This site on a NIPSNAP family containing protein from Actinomycetota asks a binder to recognize two kinds of surface at once. A strand running from alanine to leucine offers backbone hydrogen bonds among mixed polar and nonpolar side chains, while a nearby helix presents both acidic and basic groups. All structures and binding outcomes here are computed predictions, untested by experiment.

Target sequence: MIWQLRTYTIKPGEMDGFLDLWRNWVVPARERLGFEIRGGWFDEQDGTFIWLVGHAAPDGWEAIERHYYEEGGRENFPRDPKDFLAQIETRLLSEA

Starting nanobody: EVQLVESGGGLVQAGGSLRLSCVASGIESNFYTAAWYRQPPGNERDWVATIEGGRTTYADSVKGRFTVSRDNAKNTLYLQMNSLEPEDTATYYCWDSPLGIWGQGTLVTVSS

Co-folded model of the target and the binder:
Amino acid sequence: MIWQLRTYTIKPGEMDGFLDLWRNWVVPARERLGFEIRGGWFDEQDGTFIWLVGHAAPDGWEAIERHYYEEGGRENFPRDPKDFLAQIETRLLSEA
Amino acid sequence: EVQLVESGGGLVQAGGSLRLSCVASGIESNFYTAAWYRQPPGNERDWVATIEGGRTTYADSVKGRFTVSRDNAKNTLYLQMNSLEPEDTATYYCWDSPLGIWGQGTLVTVSS
Repeated sequence: MIWQLRTYTIKPGEMDGFLDLWRNWVVPARERLGFEIRGGWFDEQDGTFIWLVGHAAPDGWEAIERHYYEEGGRENFPRDPKDFLAQIETRLLSEA
Repeated sequence: EVQLVESGGGLVQAGGSLRLSCVASGIESNFYTAAWYRQPPGNERDWVATIEGGRTTYADSVKGRFTVSRDNAKNTLYLQMNSLEPEDTATYYCWDSPLGIWGQGTLVTVSS
């Protein structure tokens, strides 16, 4: 099981819209392709959103992530998630 | 608008070297999980190299000649290409896995 920590800076005024998109569109699309979601947290003061997404990733994380962007139905989302973000940082983690 | 911008392509003679760069525009990204692909003229896009944190992997055809790297201070992804061969002629694309987007590509032409 490989985990990706995703840390976003959300653009001013966009947090509520982003949370709606994340809950109703991003999470279900990830889960449909076998991703596991472990939490989503935000801080309105500085616009931070943090979440963990995991997958067995039998051919490595890059392969399953690319499959998600190609087959996950993101073209059907009401907005592109990238349009909410000023910054994205990620890192890959193994379970302890 | 959010996009990846590749640069550093051009015309080079066989045996030469080039370094490609990729940066994100419209967003900051750290390129923690990223890759290079290439599309030779008239062919499909082929995987070239992947970086995942501190780990790198390469297609057999470029192993030992190409090096993928990341400058964390500049948030820039690189592909160092040495000992170039005519078969390396292609449009090179970066892929940023967390953003799920491709760049527009940079053309590399290796002449005999």

Numbering is sequential along each chain, without an antibody scheme. Initially, the nanobody's CDR1 follows target strand A86–L92, while CDR2, CDR3 and framework residues meet the helix bearing target E62, R66 and Y69. Each variant mutates the parent sequence, the best nanobody so far, and is carried forward only where stated.

## Variant 1: Y32M

CDR1 residue Y32 lies against target T90, R91 and L92. With methionine here, predicted affinity is essentially unchanged. M32 keeps only the T90 contact, while binder E52 gains a hydrogen bond to the target W61 backbone. The aromatic ring appears dispensable.

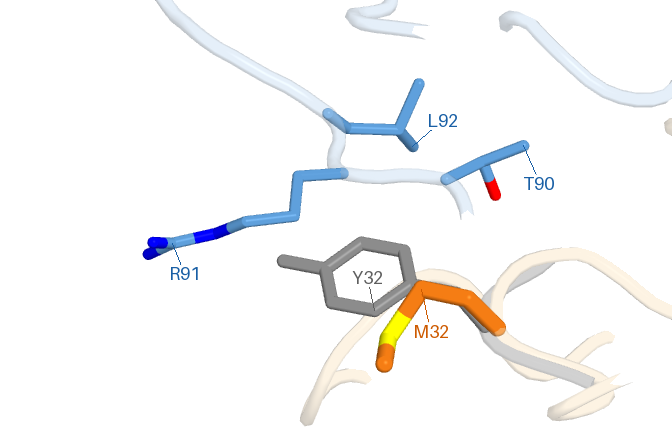
Y32M beside target T90, R91 and L92, with the old side chain gray, the new one orange and target residues blue. Only one of the repeated predictions is pictured each time, with dashes for its possible hydrogen bonds; the description keeps to bonds found in a majority of the models.

## Variant 2: E28N

In CDR1, E28 pairs its backbone with target A86 and I88 and rests on Q87. The asparagine variant ties with the parent sequence in silico. N28 retains all these contacts, probably because main-chain pairing needs no particular side-chain charge.

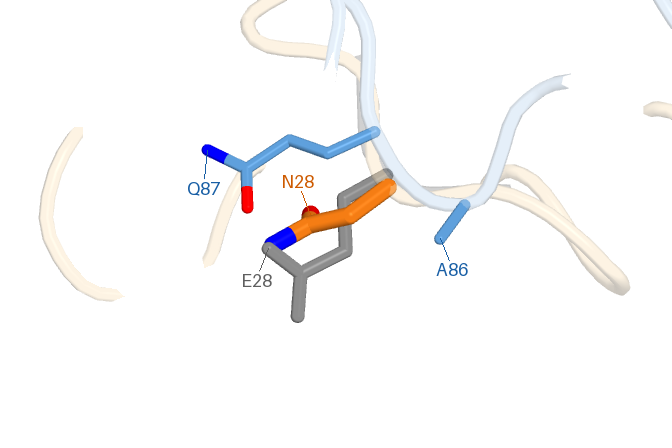
E28N beside target A86 and Q87.

## Variant 3: N30H/S97I

N30 in CDR1 contacts target E89, and S97 in CDR3 skims the target helix. The prediction stays about level. H30 merely grazes target Q87, I97 settles against E62 and E65, and binder A35 and W95 lose contact with target E62. Gains and losses may cancel.

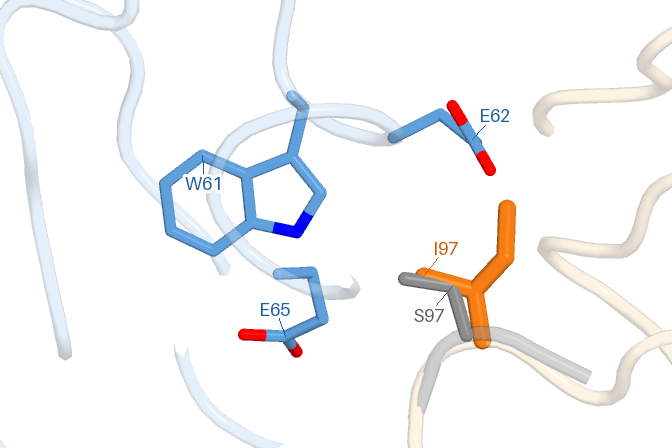
S97I with target W61, E62 and E65.

## Variant 4: I27V

CDR1 residue I27, which touches target L85, Q87 and I88, is shortened by one carbon. Predicted affinity increases, and I27V joins the parent sequence. Valine gives up target I88, whose backbone now bonds to that of binder N30, and several helix contacts disappear. The smaller side chain may let the loop settle along the strand in this setting.

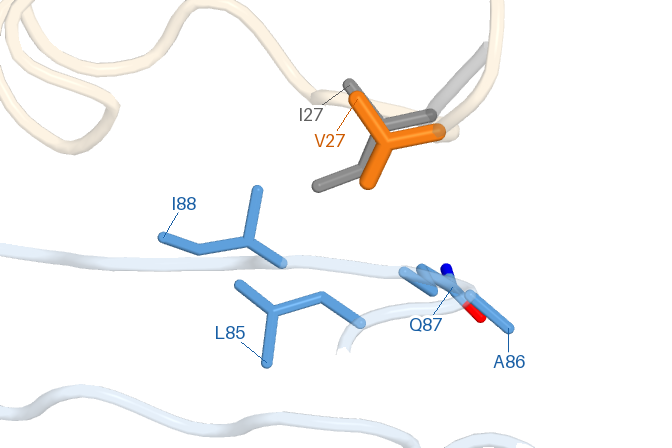
I27V against target L85, A86, Q87 and I88.

## Variant 5: G26E/Y32I

Within CDR1, G26 brushes target K11 and L85, while Y32 rests on T90 and R91. This pair of mutations underperforms in silico. E26 makes little contact, I32 reaches only target T90, and binder N30 loses its backbone bond to target I88. A looser fit along the strand is plausible, though either mutation could be responsible.

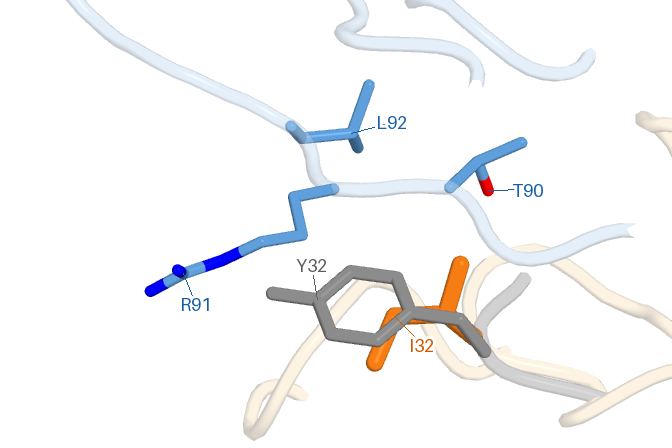
Y32I near target T90, R91 and L92.

## Variant 6: E52N/G100A

E52 in CDR2 leans on target L92, and G100 in CDR3 lightly touches target Y69. Predicted affinity decreases sharply, and no reliable binding geometry emerges. Glycine may permit a CDR3 conformation that alanine hinders, but its effect cannot be separated from that of E52N.

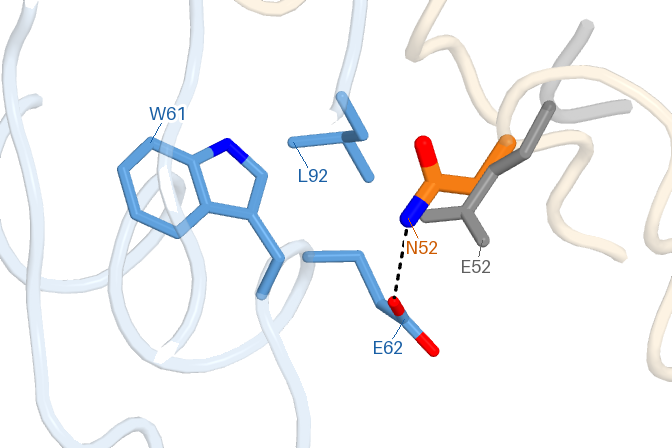
E52N with target W61, E62 and L92.

## Variant 7: E28F/G100V

Hydrophobic residues replace E28, backbone-paired to target A86 and I88, and G100, at the edge of target Y69. The variant comes out behind in the prediction. Its placement is too uncertain to assign contacts. A need for glycine at binder position 100 would again fit, without being proven.

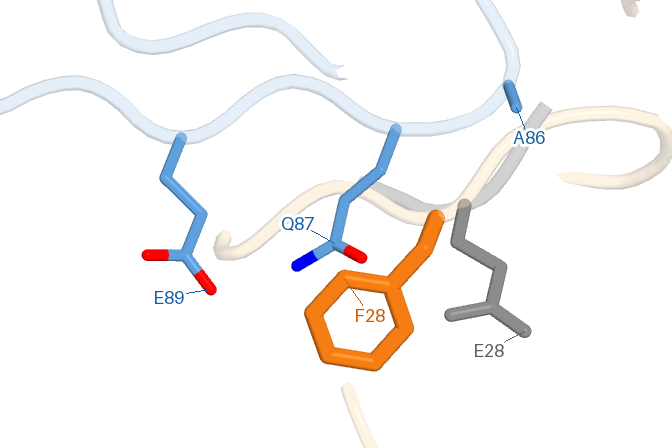
E28F near target A86, Q87 and E89.

## Variant 8: N30S

Binder N30 shares a backbone hydrogen bond with target I88 and contacts E89. Serine leaves predicted affinity about where it was. S30 loses both interactions and only grazes I88, suggesting that neither is essential.

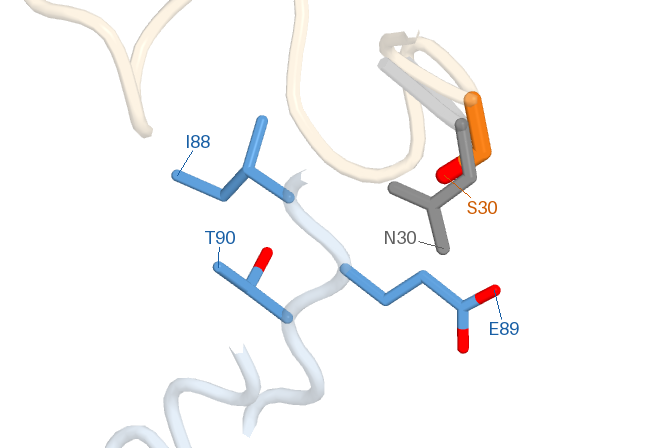
N30S alongside target I88, E89 and T90.

## Variant 9: N30R/Y32F

N30, next to target I88 and E89, becomes cationic, and Y32, on target T90 and R91, loses its hydroxyl. The modelled interface deteriorates. Yet R30 forms a salt bridge with target E89, though without the I88 backbone bond, and F32 extends to L92. These contacts do not readily explain the decline.

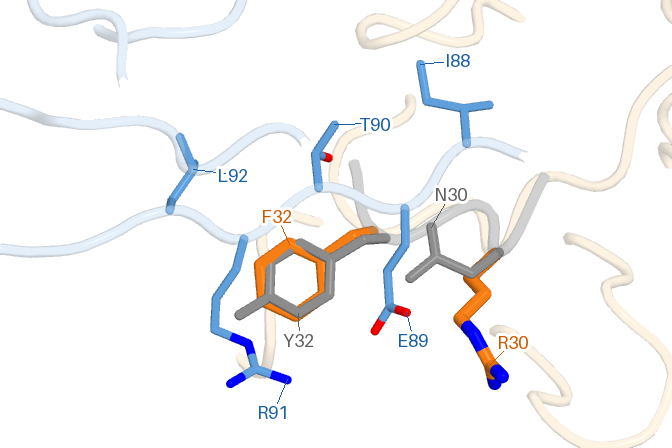
N30R/Y32F along target I88 through L92.

## Variant 10: V27L/L99F

Two nonpolar residues grow: V27, against target L85 and Q87, and CDR3's L99, against target I88. The combination is expected to reduce affinity. The bound arrangement is uncertain, so crowding near I88 is only a possible cause.

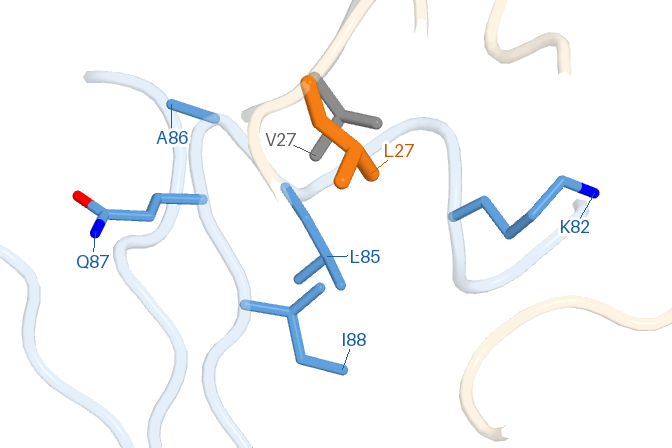
V27L near target K82 and L85 through I88.

## Variant 11: A35N

A35, at the end of CDR1, has no consistent target contact in the parent sequence. Asparagine outperforms it in silico and is kept. N35 hydrogen-bonds to target E62, while binder T33 and W102 gain contacts with target E62 and R66, respectively. A polar group long enough to reach the charged helix probably supplies what a methyl cannot.

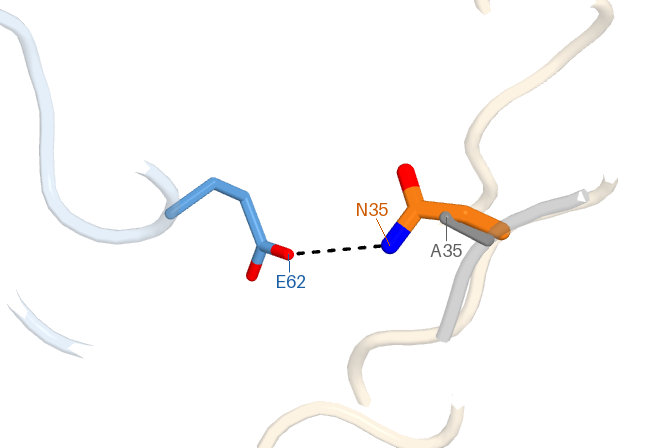
A35N facing target E62.

## Variant 12: N30Q/S97R

Binder N30 now bonds to the backbone of target I88 and T90 and touches E89, and S97 hydrogen-bonds to target E62. Lengthening both puts the variant far behind in the prediction. No dependable complex results. Arginine may be too bulky against the helix despite its complementary charge, although N30Q could also contribute.

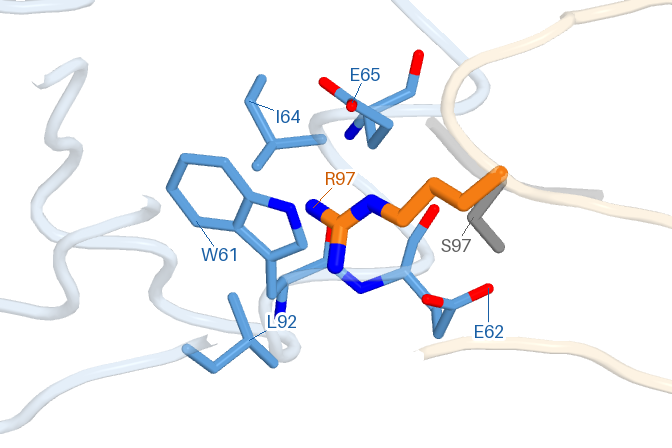
S97R, laid onto the earlier design's pose, near target W61, E62, I64, E65 and L92.

## Variant 13: N35E

An acid replaces N35, the hydrogen-bond partner of target E62. The modelled interface is about as good as before. E35 sits near the like-charged E62 but forms a salt bridge with target R66, so attraction plausibly offsets repulsion. N35 stays.

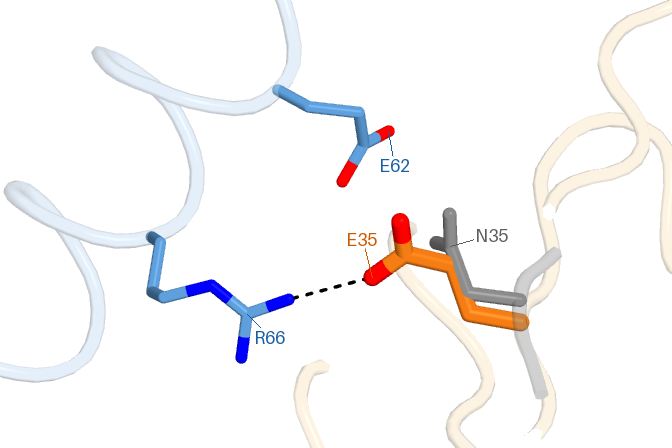
N35E with target E62 and R66.

## Variant 14: Y32L

Leucine replaces Y32, which again spans target T90, R91 and L92. Predicted affinity decreases. L32 scarcely reaches T90 and R91, and the backbone bond between binder N30 and target I88 disappears. Since methionine is tolerated in variant 1, leucine's branched shape is a likelier cause than lost aromaticity.

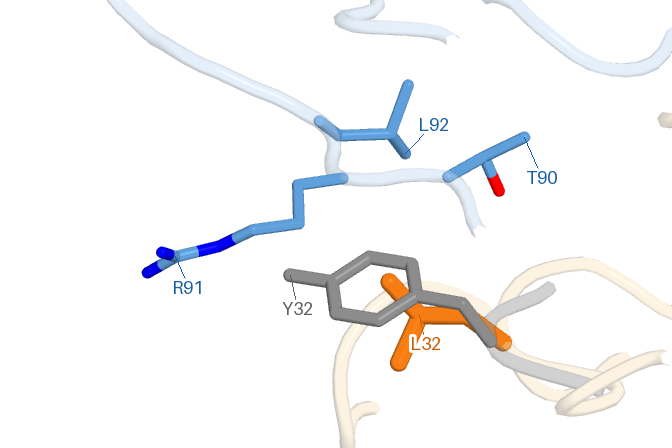
Y32L beside target T90, R91 and L92.

## Variant 15: N30Y/G100A

These mutations enlarge N30, which lies along target I88 to T90, and G100, in marginal contact with target Y69. The variant underperforms badly in silico and cannot be placed with confidence. Every variant lacking G100 has fallen behind, which suggests a backbone constraint, but each carries a second mutation.

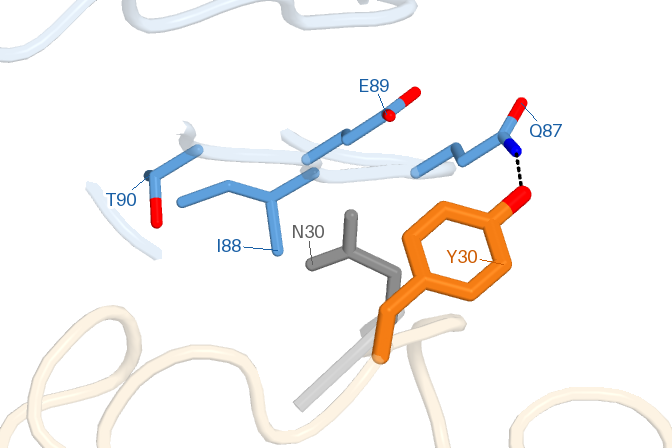
N30Y along target Q87 through T90.

## Variant 16: G26P

G26 begins CDR1 and only brushes target L85. Proline here is expected to reduce affinity greatly. There is no trustworthy geometry to inspect, but proline's restricted backbone may keep the loop from following the target strand.

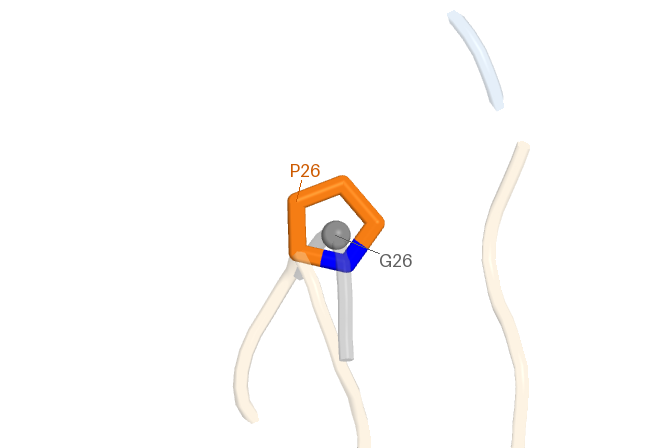
G26P, laid onto the earlier design's pose, with no target residue close enough to draw.

## Variant 17: V27I

V27, on target L85 and Q87, reverts to the starting isoleucine. The prediction hardly moves, and valine stays. I27 regains target I88. Valine's earlier advantage apparently depends on context, since the parent sequence now includes N35.

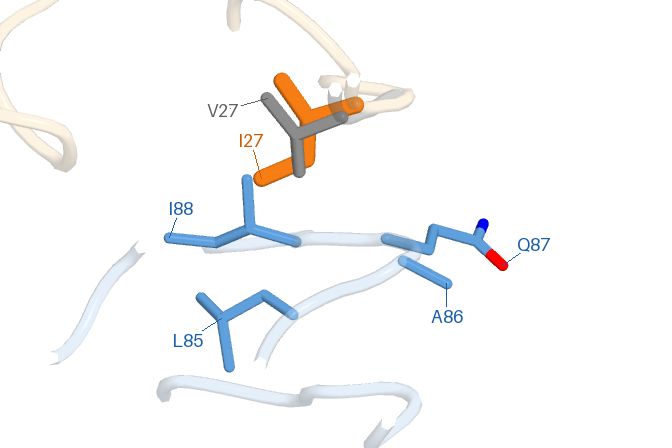
V27I against target L85, A86, Q87 and I88.

## Variant 18: E28K/Y32E

E28, paired with the backbone of target A86 and I88, reverses charge, and Y32, across target T90 to L92, becomes acidic. The modelled interface improves, and both mutations are retained. K28 preserves the existing contacts. E32 hydrogen-bonds to target T90 and the backbone of R91 and L92, while binder T33 shifts from target E62 to L92. A carboxylate satisfying the strand's polar groups is a likely explanation, though neither mutation is tested alone.

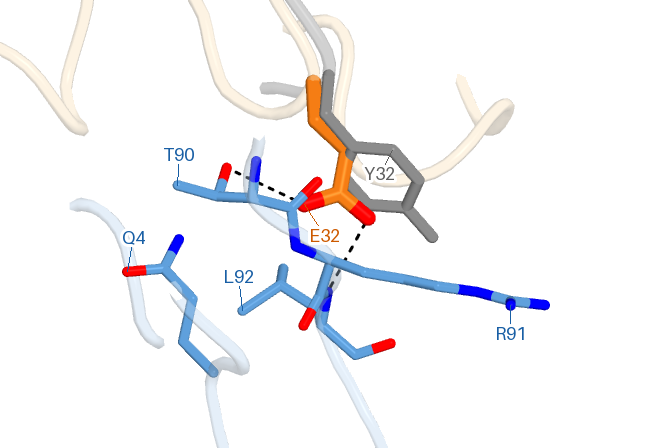
Y32E with target Q4, T90, R91 and L92.

## Variant 19: S29K/E52L

S29 in CDR1 grazes target I88, and E52 rests on target L92, close to the negative charge of E62. The variant comes out ahead in the prediction and becomes the parent sequence. K29 lies against target I88, L52 contacts both E62 and L92, and binder E32 gains a hydrogen bond to target Q4, although N30 loses its backbone bond to I88. Relief of repulsion and added packing may both help, in unknown proportions.

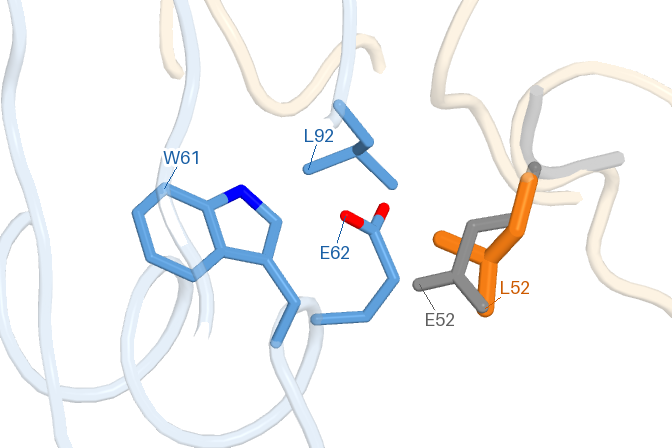
E52L beside target W61, E62 and L92.

## The resulting design

The best design carries I27V/E28K/S29K/Y32E/A35N/E52L. It far outperforms the starting nanobody in silico, and its interface is confidently modelled.

Final sequence: EVQLVESGGGLVQAGGSLRLSCVASGVKKNFETANWYRQPPGNERDWVATILGGRTTYADSVKGRFTVSRDNAKNTLYLQMNSLEPEDTATYYCWDSPLGIWGQGTLVTVSS

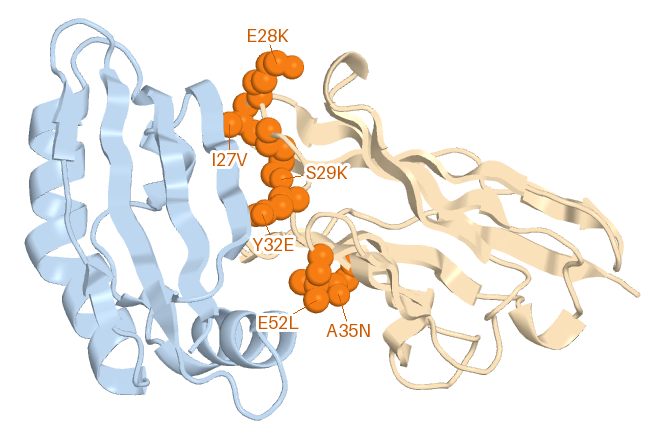
The final complex, with the target pale blue, the binder pale orange and side chains that differ from the start as orange spheres.

## What the site favors

Along the target strand, the predictions favor a CDR1 that pairs through the backbone of position 28 with target A86 and I88, with valine or isoleucine at 27. Glutamate at 32, introduced with lysine at 28, supplies hydrogen bonds around target T90 to L92. At the helix, they favor a polar side chain at 35 that reaches target E62 or R66. Leucine at 52, introduced with lysine at 29, offers uncharged contact with target E62 and L92.

Unchanged binder residues complete the modelled interface: Y37, W95 and W102 on target R66, S97 bonded to target E62, the P98 backbone bonded to target R6 and Y69, L99 on target I88, and V2 and I101 on target K82.

The predictions argue against proline at binder position 26 and leucine at 32. Less directly, paired mutations caution against replacing G100, enlarging 27 and 99 together, or placing arginine at 30 or 97 simply because a target acid lies nearby.